# Substitutions in a minibinder against an MGMT family protein

The target was an MGMT family protein from Acidimicrobiia.

Target sequence: MSSVPVDEGGRTFTERVYSTIESLAEGEVATYGEIAADAGRPGAARAVGRILANSDGLPWWRVVTREGRLVPGLEDEHALRLAREGLAVRHNRVVRSSGAKPE

Starting sequence of the 75-residue minibinder: SEVEKMKKELKELLDKLEDIFEEMGIDDHDSIAMYHYFVVELKKAKTPEELEKIKEEMTKKFIEKVKEKLKKLNQ

Co-folded model of the target and the binder:
Amino acid sequence: MSSVPVDEGGRTFTERVYSTIESLAEGEVATYGEIAADAGRPGAARAVGRILANSDGLPWWRVVTREGRLVPGLEDEHALRLAREGLAVRHNRVVRSSGAKPE
Amino acid sequence: SEVEKMKKELKELLDKLEDIFEEMGIDDHDSIAMYHYFVVELKKAKTPEELEKIKEEMTKKFIEKVKEKLKKLNQ
């Protein structure tokens, strides 16, 4: 049995949020709540939003609200970045194929 | 400098407003994106005039969200 280095078991929620967001590929989006749950704290969407906003270098345009809404006041840049990645945006919302409603 | 001092003060205000939202259970997803917007706007601002406009907008948006929550509690 070997001693486990702190860096394997020492990740904070903030570090898990960074890792989750960094794992989003071009053309993928996630909601703040999905990221919170994946990072180990379901229900902590607000904390994810705070972490993301204070970060540098994360692909922030790939994180949207559950309704698919873009960041208020930044909608033009947000939509442009999503469109470059092949995501449809209508009325400042990314179109997500969740399968809940027929088109 | 005046601009950097104002940015620090407004960031502290923004963080306090965010803490109040959390305590009140304001959990709509648009309010989360609103925090991101204001952090970006504070970083971009270059003049005291721009910072005053950001403060006014923050205050207005905060009040709107609190009013929405209070209406839901009265339903």

All structures and effects on binding described here were computed, and none was measured experimentally.

## The surface around target Arg46 and Arg66

The first design carried Ile32Asp in the binder's second helix, and predicted binding was greatly reduced. Ile32 had rested against Tyr32, Ala45 and Arg46 of the target, whereas the aspartate variant could not be placed reliably. A short, charged side chain was probably a poor replacement for a branched hydrocarbon in this setting, even with an arginine nearby.

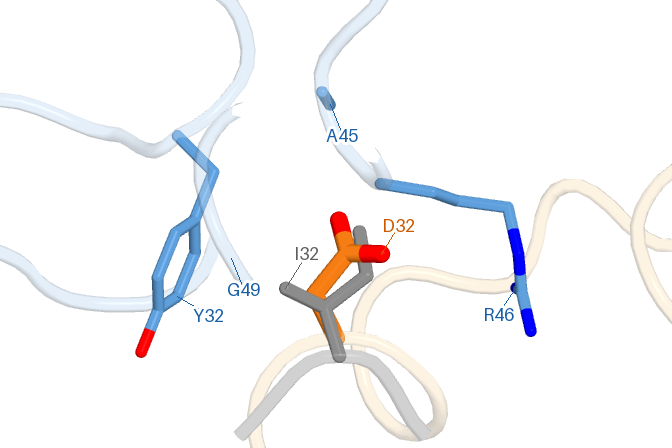
Binder Ile32Asp beside target Tyr32, Ala45, Arg46 and Gly49, with the old side chain in gray, the new one in orange and target residues in blue. Throughout, dashed lines are the polar contacts of just the one model drawn; the text counts only contacts that most of the models share.

Phe21Gln, in the first helix, improved predicted binding. The phenylalanine had only lain against target Arg46; glutamine kept that contact and added a hydrogen bond. An amide oxygen can accept a hydrogen bond from a guanidinium group, which plausibly explained the gain. This variant became the working design, the basis for subsequent substitutions and comparisons.

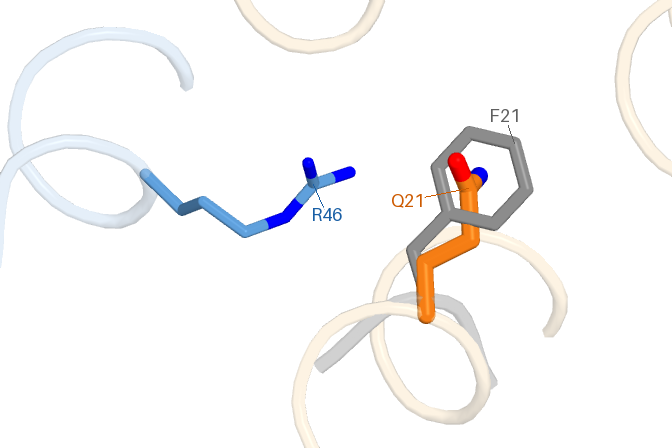
Binder Phe21Gln beside target Arg46.

With His29Leu, near the start of the second helix, predicted binding was essentially unchanged. Leucine touched target Thr65 and Arg66 as histidine had, suggesting that the imidazole ring supplied little that a similarly sized hydrocarbon could not. The working design retained histidine.

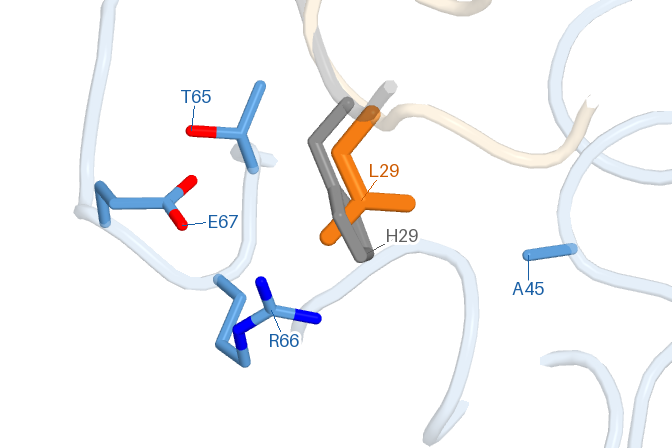
Binder His29Leu with target Ala45, Thr65, Arg66 and Glu67.

The predicted effect of Asp28Thr, in the loop between the first two helices, was strongly negative. Aspartate had only grazed target Arg46, while threonine lay against it. The arginine gained a salt bridge to binder Glu22 but lost its hydrogen bonds to binder Gln21 and the Ile26 backbone. Closer contact from the loop therefore seemed to disturb a more favorable arrangement, and the substitution was dropped.

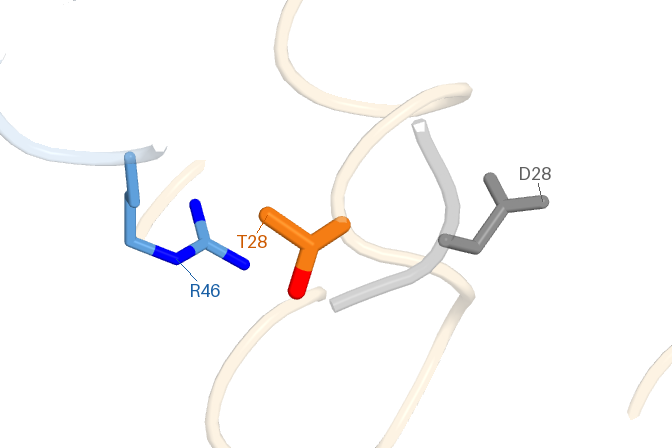
Binder Asp28Thr beside target Arg46.

## The target helix from Arg46 to Asn54

Val39Tyr, in the second helix, sharply reduced predicted binding. Valine had sat against target Ala53, and with tyrosine no dependable model of the complex emerged. Alanine lets a neighboring helix approach closely, so there may have been too little room for an aromatic ring.

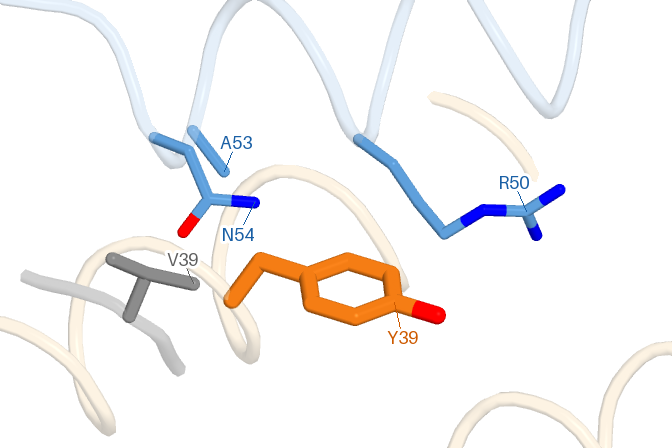
Binder Val39Tyr with target Arg50, Ala53 and Asn54.

Combining Glu18Tyr in the first helix with Val39Tyr also had a strongly negative predicted effect. In the working design, Glu18 formed a salt bridge with target Arg46 and leaned on Arg50, while binder Val39 met target Ala53. The double variant had no well-defined binding mode. Because Val39Tyr alone had done the same, this design revealed little about tyrosine at position 18.

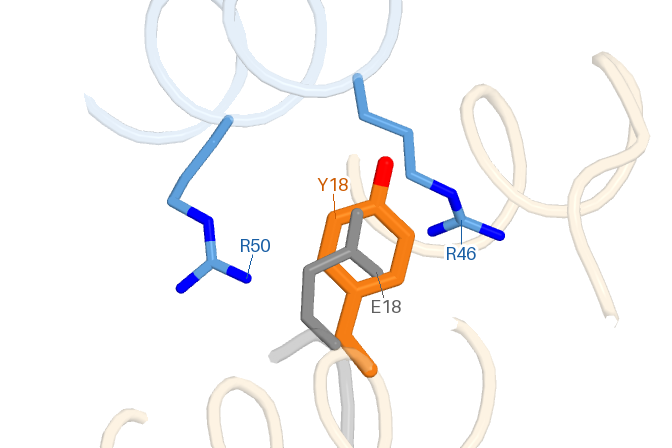
The Glu18Tyr substitution of the double variant, beside target Arg46 and Arg50.

Asp15Tyr, in the first helix, greatly reduced predicted binding. Aspartate had both touched target Arg50 and formed a salt bridge with it, and the tyrosine variant could not be positioned with confidence. Loss of the negative charge, added bulk or both could have been responsible.

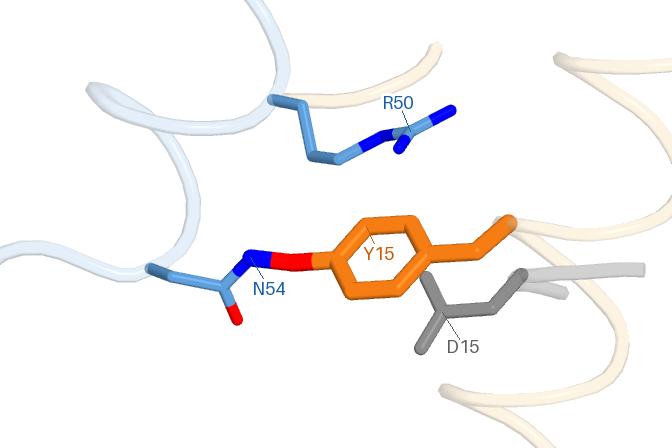
Binder Asp15Tyr with target Arg50 and Asn54.

For Ile32Leu, the predicted effect was negative. Whereas isoleucine had reached target Tyr32, Ala45 and Arg46, leucine kept only Arg46, and binder His29 also lost contact with target Thr65. The two side chains are hydrophobic isomers, so the difference pointed to shape: isoleucine, which branches closer to the backbone, apparently fitted this surface better.

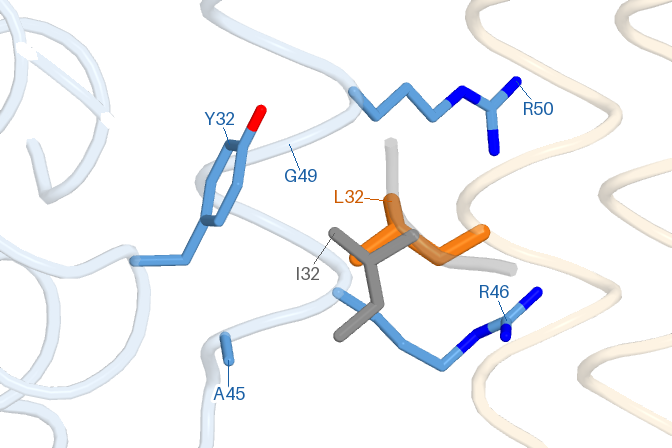
Binder Ile32Leu among target Tyr32, Ala45, Arg46, Gly49 and Arg50.

The loop substitution Asp28Glu reduced predicted binding. The longer side chain turned a glancing contact with target Arg46 into a closer one, while binder Gln21 lost its hydrogen bond to that arginine and binder Asp15 lost its salt bridge to target Arg50. Preserving the charge was thus insufficient. Like threonine, glutamate appeared to crowd Arg46 at the expense of neighboring polar interactions.

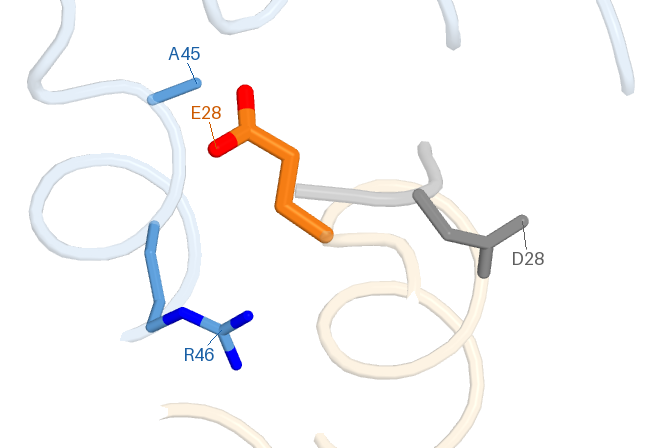
Binder Asp28Glu with target Ala45 and Arg46.

The next design paired Glu18Gln with Tyr35His, and predicted binding was much reduced. Glu18 had engaged target Arg46 and Arg50, while Tyr35, on the binder's second helix, had covered target Arg50 and Ala53 and hydrogen-bonded to Asn54. No reliable complex was obtained. The pair removed a charge and shortened an aromatic side chain at once, so their contributions could not be separated.

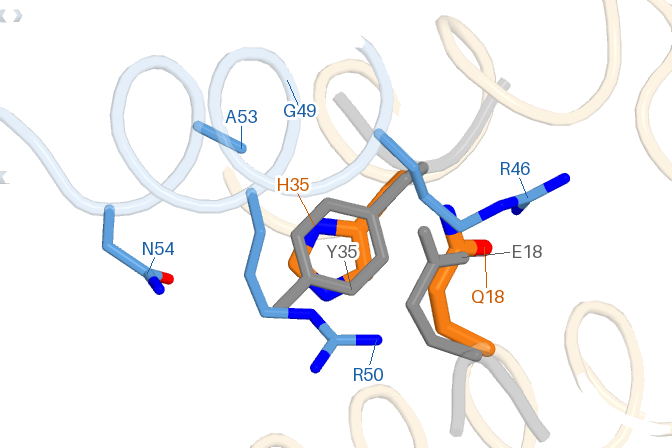
Binder Glu18Gln and Tyr35His with target Arg46, Gly49, Arg50, Ala53 and Asn54.

Tyr35Glu, introduced alone, had a large negative predicted effect. Without the tyrosine that had spanned target Arg50, Ala53 and Asn54, the binder's placement became uncertain. A negative charge near Arg50 did not appear to compensate for a broad ring ending in a hydrogen-bonding hydroxyl, a combination that histidine had also lacked.

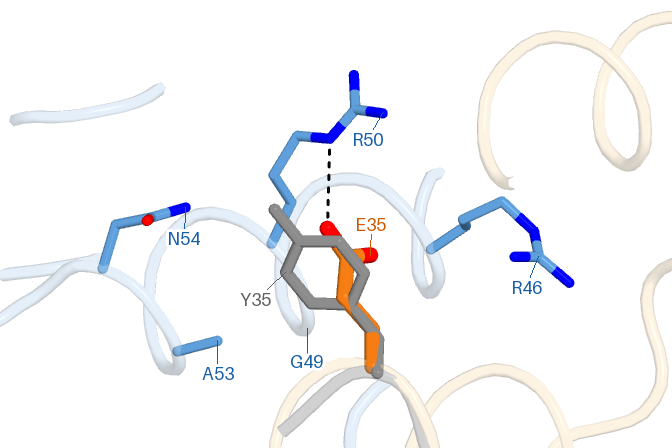
Binder Tyr35Glu with target Arg46, Gly49, Arg50, Ala53 and Asn54.

Predicted binding was reduced by Lys11Tyr in the first helix. Lysine had hydrogen-bonded to target Asn54, but tyrosine made no persistent contact with the target. The flexible lysine could presumably bring its amino group to a position that the rigid ring could not reach with its hydroxyl.

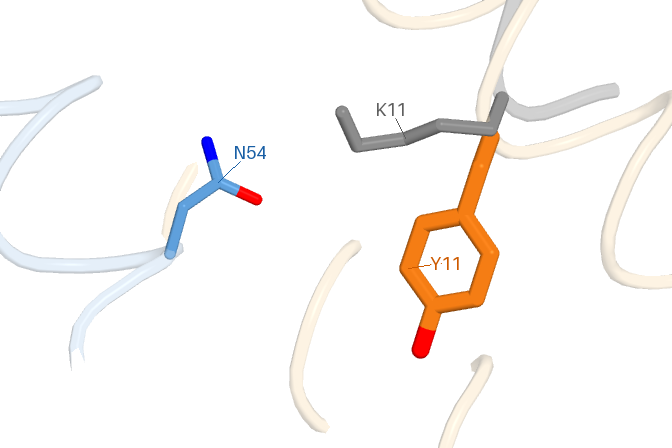
Binder Lys11Tyr beside target Asn54.

Glu18Trp had a negative predicted effect. Tryptophan lay against target Arg46 and Arg50 and hydrogen-bonded to Arg46 through its own backbone, in place of the glutamate salt bridge. Binder Ile32 gained contact with target Gly49, but binder Asp15 lost its salt bridge to target Arg50, and binder His29 no longer touched target Arg66. The bulky indole may have cost more in neighboring interactions than it added locally.

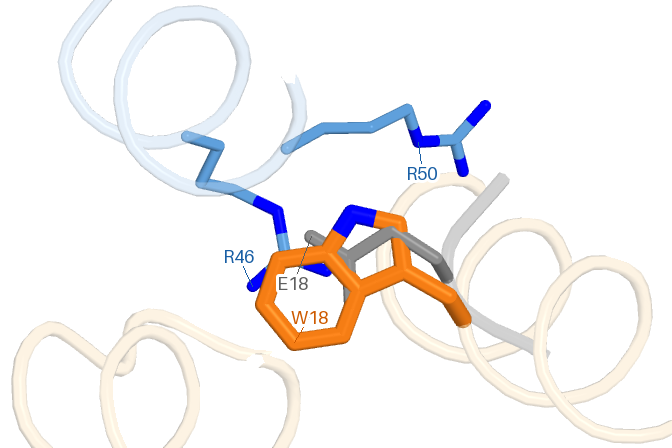
Binder Glu18Trp with target Arg46 and Arg50.

With Val39Arg, predicted binding was greatly reduced. The compact valine facing target Ala53 gave way to a long, charged side chain, and no trustworthy arrangement of the two proteins was found. Together with the tyrosine result, this suggested limited space, possibly compounded here by positive charge near an arginine-rich surface. The working design still carried only Phe21Gln.

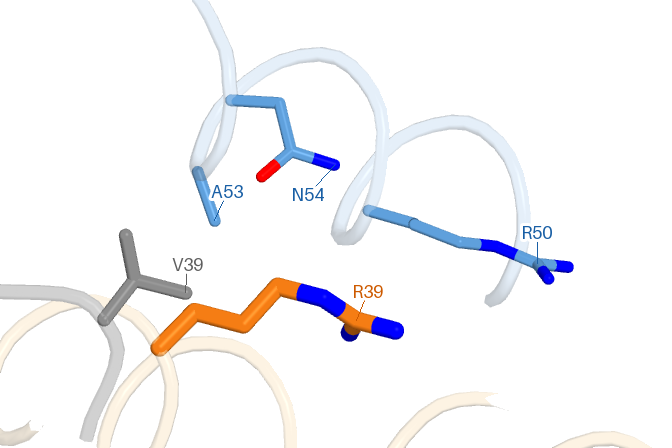
Binder Val39Arg with target Arg50, Ala53 and Asn54.

## The target loop from Thr65 to Pro72 and the binder periphery

Met34Glu, in the second helix, left predicted binding about the same and was not retained. Both methionine and glutamate touched target Pro72. The contact may have required little more than the methylene groups that the two side chains share.

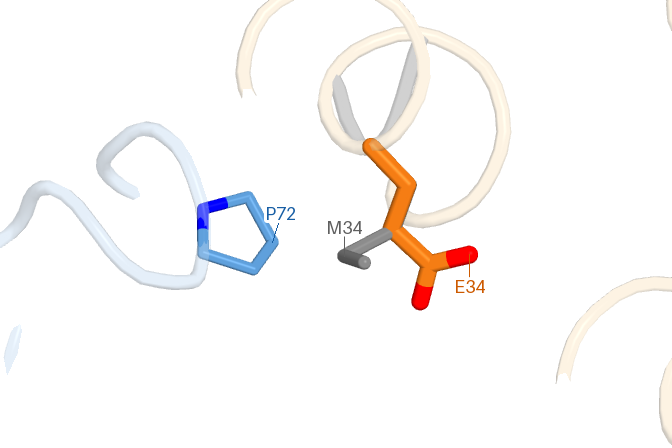
Binder Met34Glu beside target Pro72.

The predicted effect of Thr47Ser, in a binder loop, was neutral. Neither residue maintained contact with the target, consistent with a position outside the interface. A hydrogen bond appeared between binder His29 and target Arg66 without evident benefit, and the working design kept threonine.

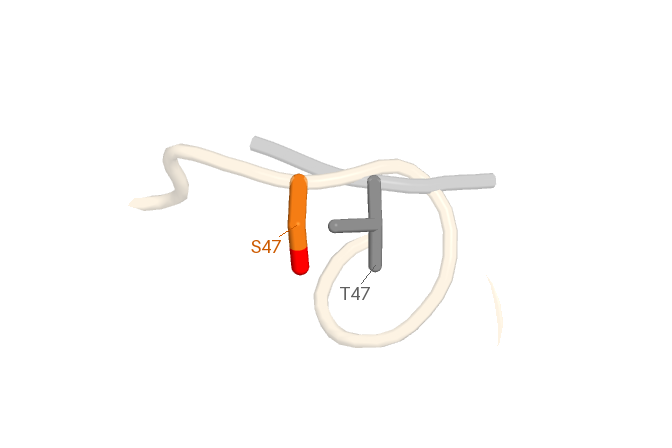
Binder Thr47Ser, with no target residue near enough to be drawn.

His29Glu greatly improved predicted binding. Glutamate preserved the contacts with target Thr65 and Arg66, added target Tyr32, and hydrogen-bonded to the backbone of target Gly33 and Arg66. Binder Ala33 also reached target Tyr32, and the packing of binder Glu18 shifted from target Arg50 to Arg46. A carboxylate is well suited to accepting hydrogen bonds from backbone NH groups, which could explain why glutamate helped where leucine had made no difference. His29Glu joined Phe21Gln in the working design.

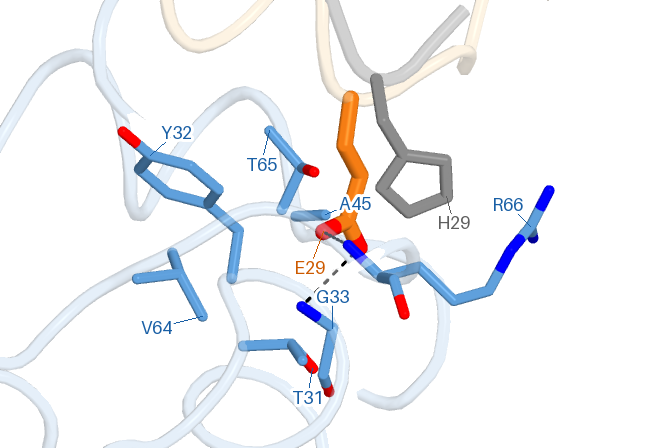
Binder His29Glu among target residues including Tyr32, Gly33, Thr65 and Arg66.

## The contacts around target Gly49

Glu18Tyr and Met34Gln, introduced together, had a positive predicted effect. Tyr18 gave up the glutamate salt bridge but lay against target Arg46 and Arg50, with hydrogen bonds to Arg46 involving the backbone of each residue. Gln34 only brushed target Pro72, against which methionine had rested. Elsewhere, binder Glu22 gained contact with target Arg46 and binder His36 with target Leu52. Arg46 lost its packing against binder Gln21 and its hydrogen bond to the Ile26 backbone, and binder Ala33 parted from target Tyr32.

Tyrosine may have offered the arginines an aromatic surface with less disruption than tryptophan. However, neither substitution was examined alone, so the gain could be assigned only to the pair. Both entered the working design.

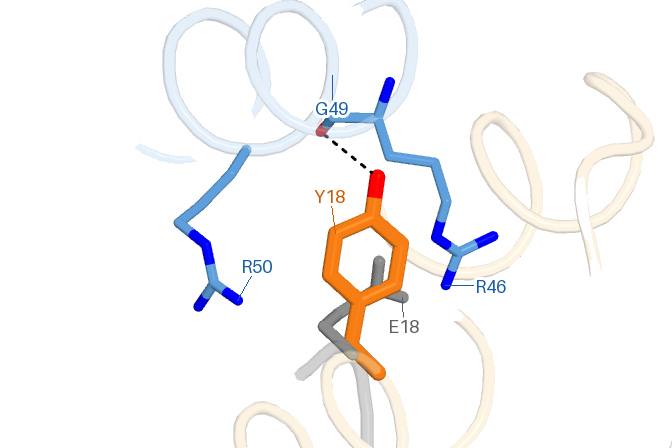
The Glu18Tyr substitution of this pair, with target Arg46, Gly49 and Arg50.

Ile32Leu was then introduced into this working design, and predicted binding was greatly reduced. Leucine retained the contacts with target Tyr32, Ala45 and Arg46 but lost Gly49. The binder's Ile26 backbone regained its hydrogen bond to target Arg46, and binder Asp30 was no longer close to the like charge of target Glu67. These changes did not account for the size of the loss, although its direction agreed with the earlier preference for isoleucine, which was kept.

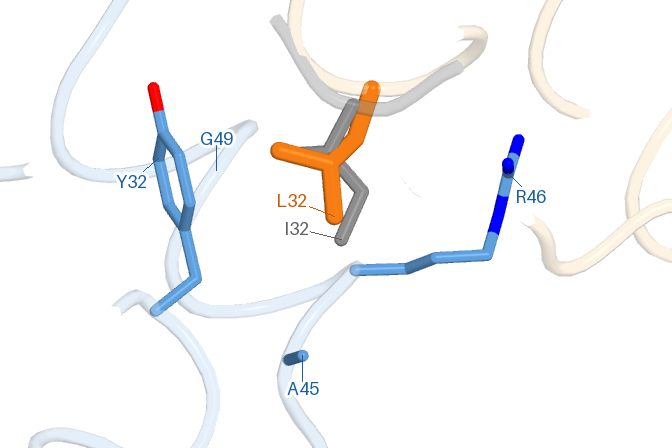
Binder Ile32Leu with target Tyr32, Ala45, Arg46 and Gly49.

## The interface as a whole

The best design overall carried Glu18Tyr, Phe21Gln, His29Glu and Met34Gln. Its predicted binding was greatly improved over that of the starting design, and its interface was modelled with confidence.

Final sequence: SEVEKMKKELKELLDKLYDIQEEMGIDDEDSIAQYHYFVVELKKAKTPEELEKIKEEMTKKFIEKVKEKLKKLNQ

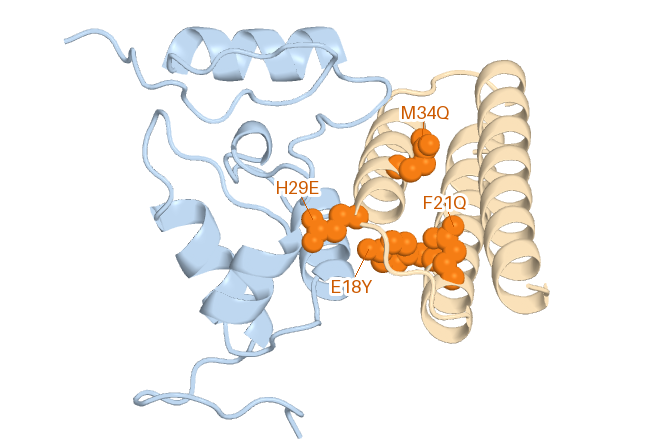
The final complex, with the target in pale blue, the binder in pale orange and side chains that differ from the starting design as orange spheres.

The predictions favored a binder that surrounded the target's arginines with complementary groups. Binder Asp15 and Asp19 formed salt bridges with target Arg50, and binder Asp30 with target Arg69. Target Arg46 was hydrogen-bonded by binder Tyr18, Gln21 and Ser31, with an amide preferred over phenylalanine at position 21; tyrosine at 18 was supported only together with Gln34. The largest gain came from glutamate at binder position 29, where it reached the backbone of target Gly33 and Arg66.

Along the binder's second helix, the predictions favored isoleucine at 32, tyrosine at 35 and a compact valine at 39 opposite target Ala53. On the first helix, lysine was preferred to tyrosine at 11 for reaching target Asn54. Binder His36, Tyr37 and Val40 extended the interface toward target Trp60, Pro72 and Leu74 but were never varied, while binder positions 34 and 47 tolerated the substitutions tried.

The changes to avoid, according to the predictions, were large side chains at binder position 39, aspartate or even leucine at 32, loss of the tyrosine at 35, tyrosine in place of the acid at 15, tryptophan at 18, and replacements of Asp28 that pressed on target Arg46.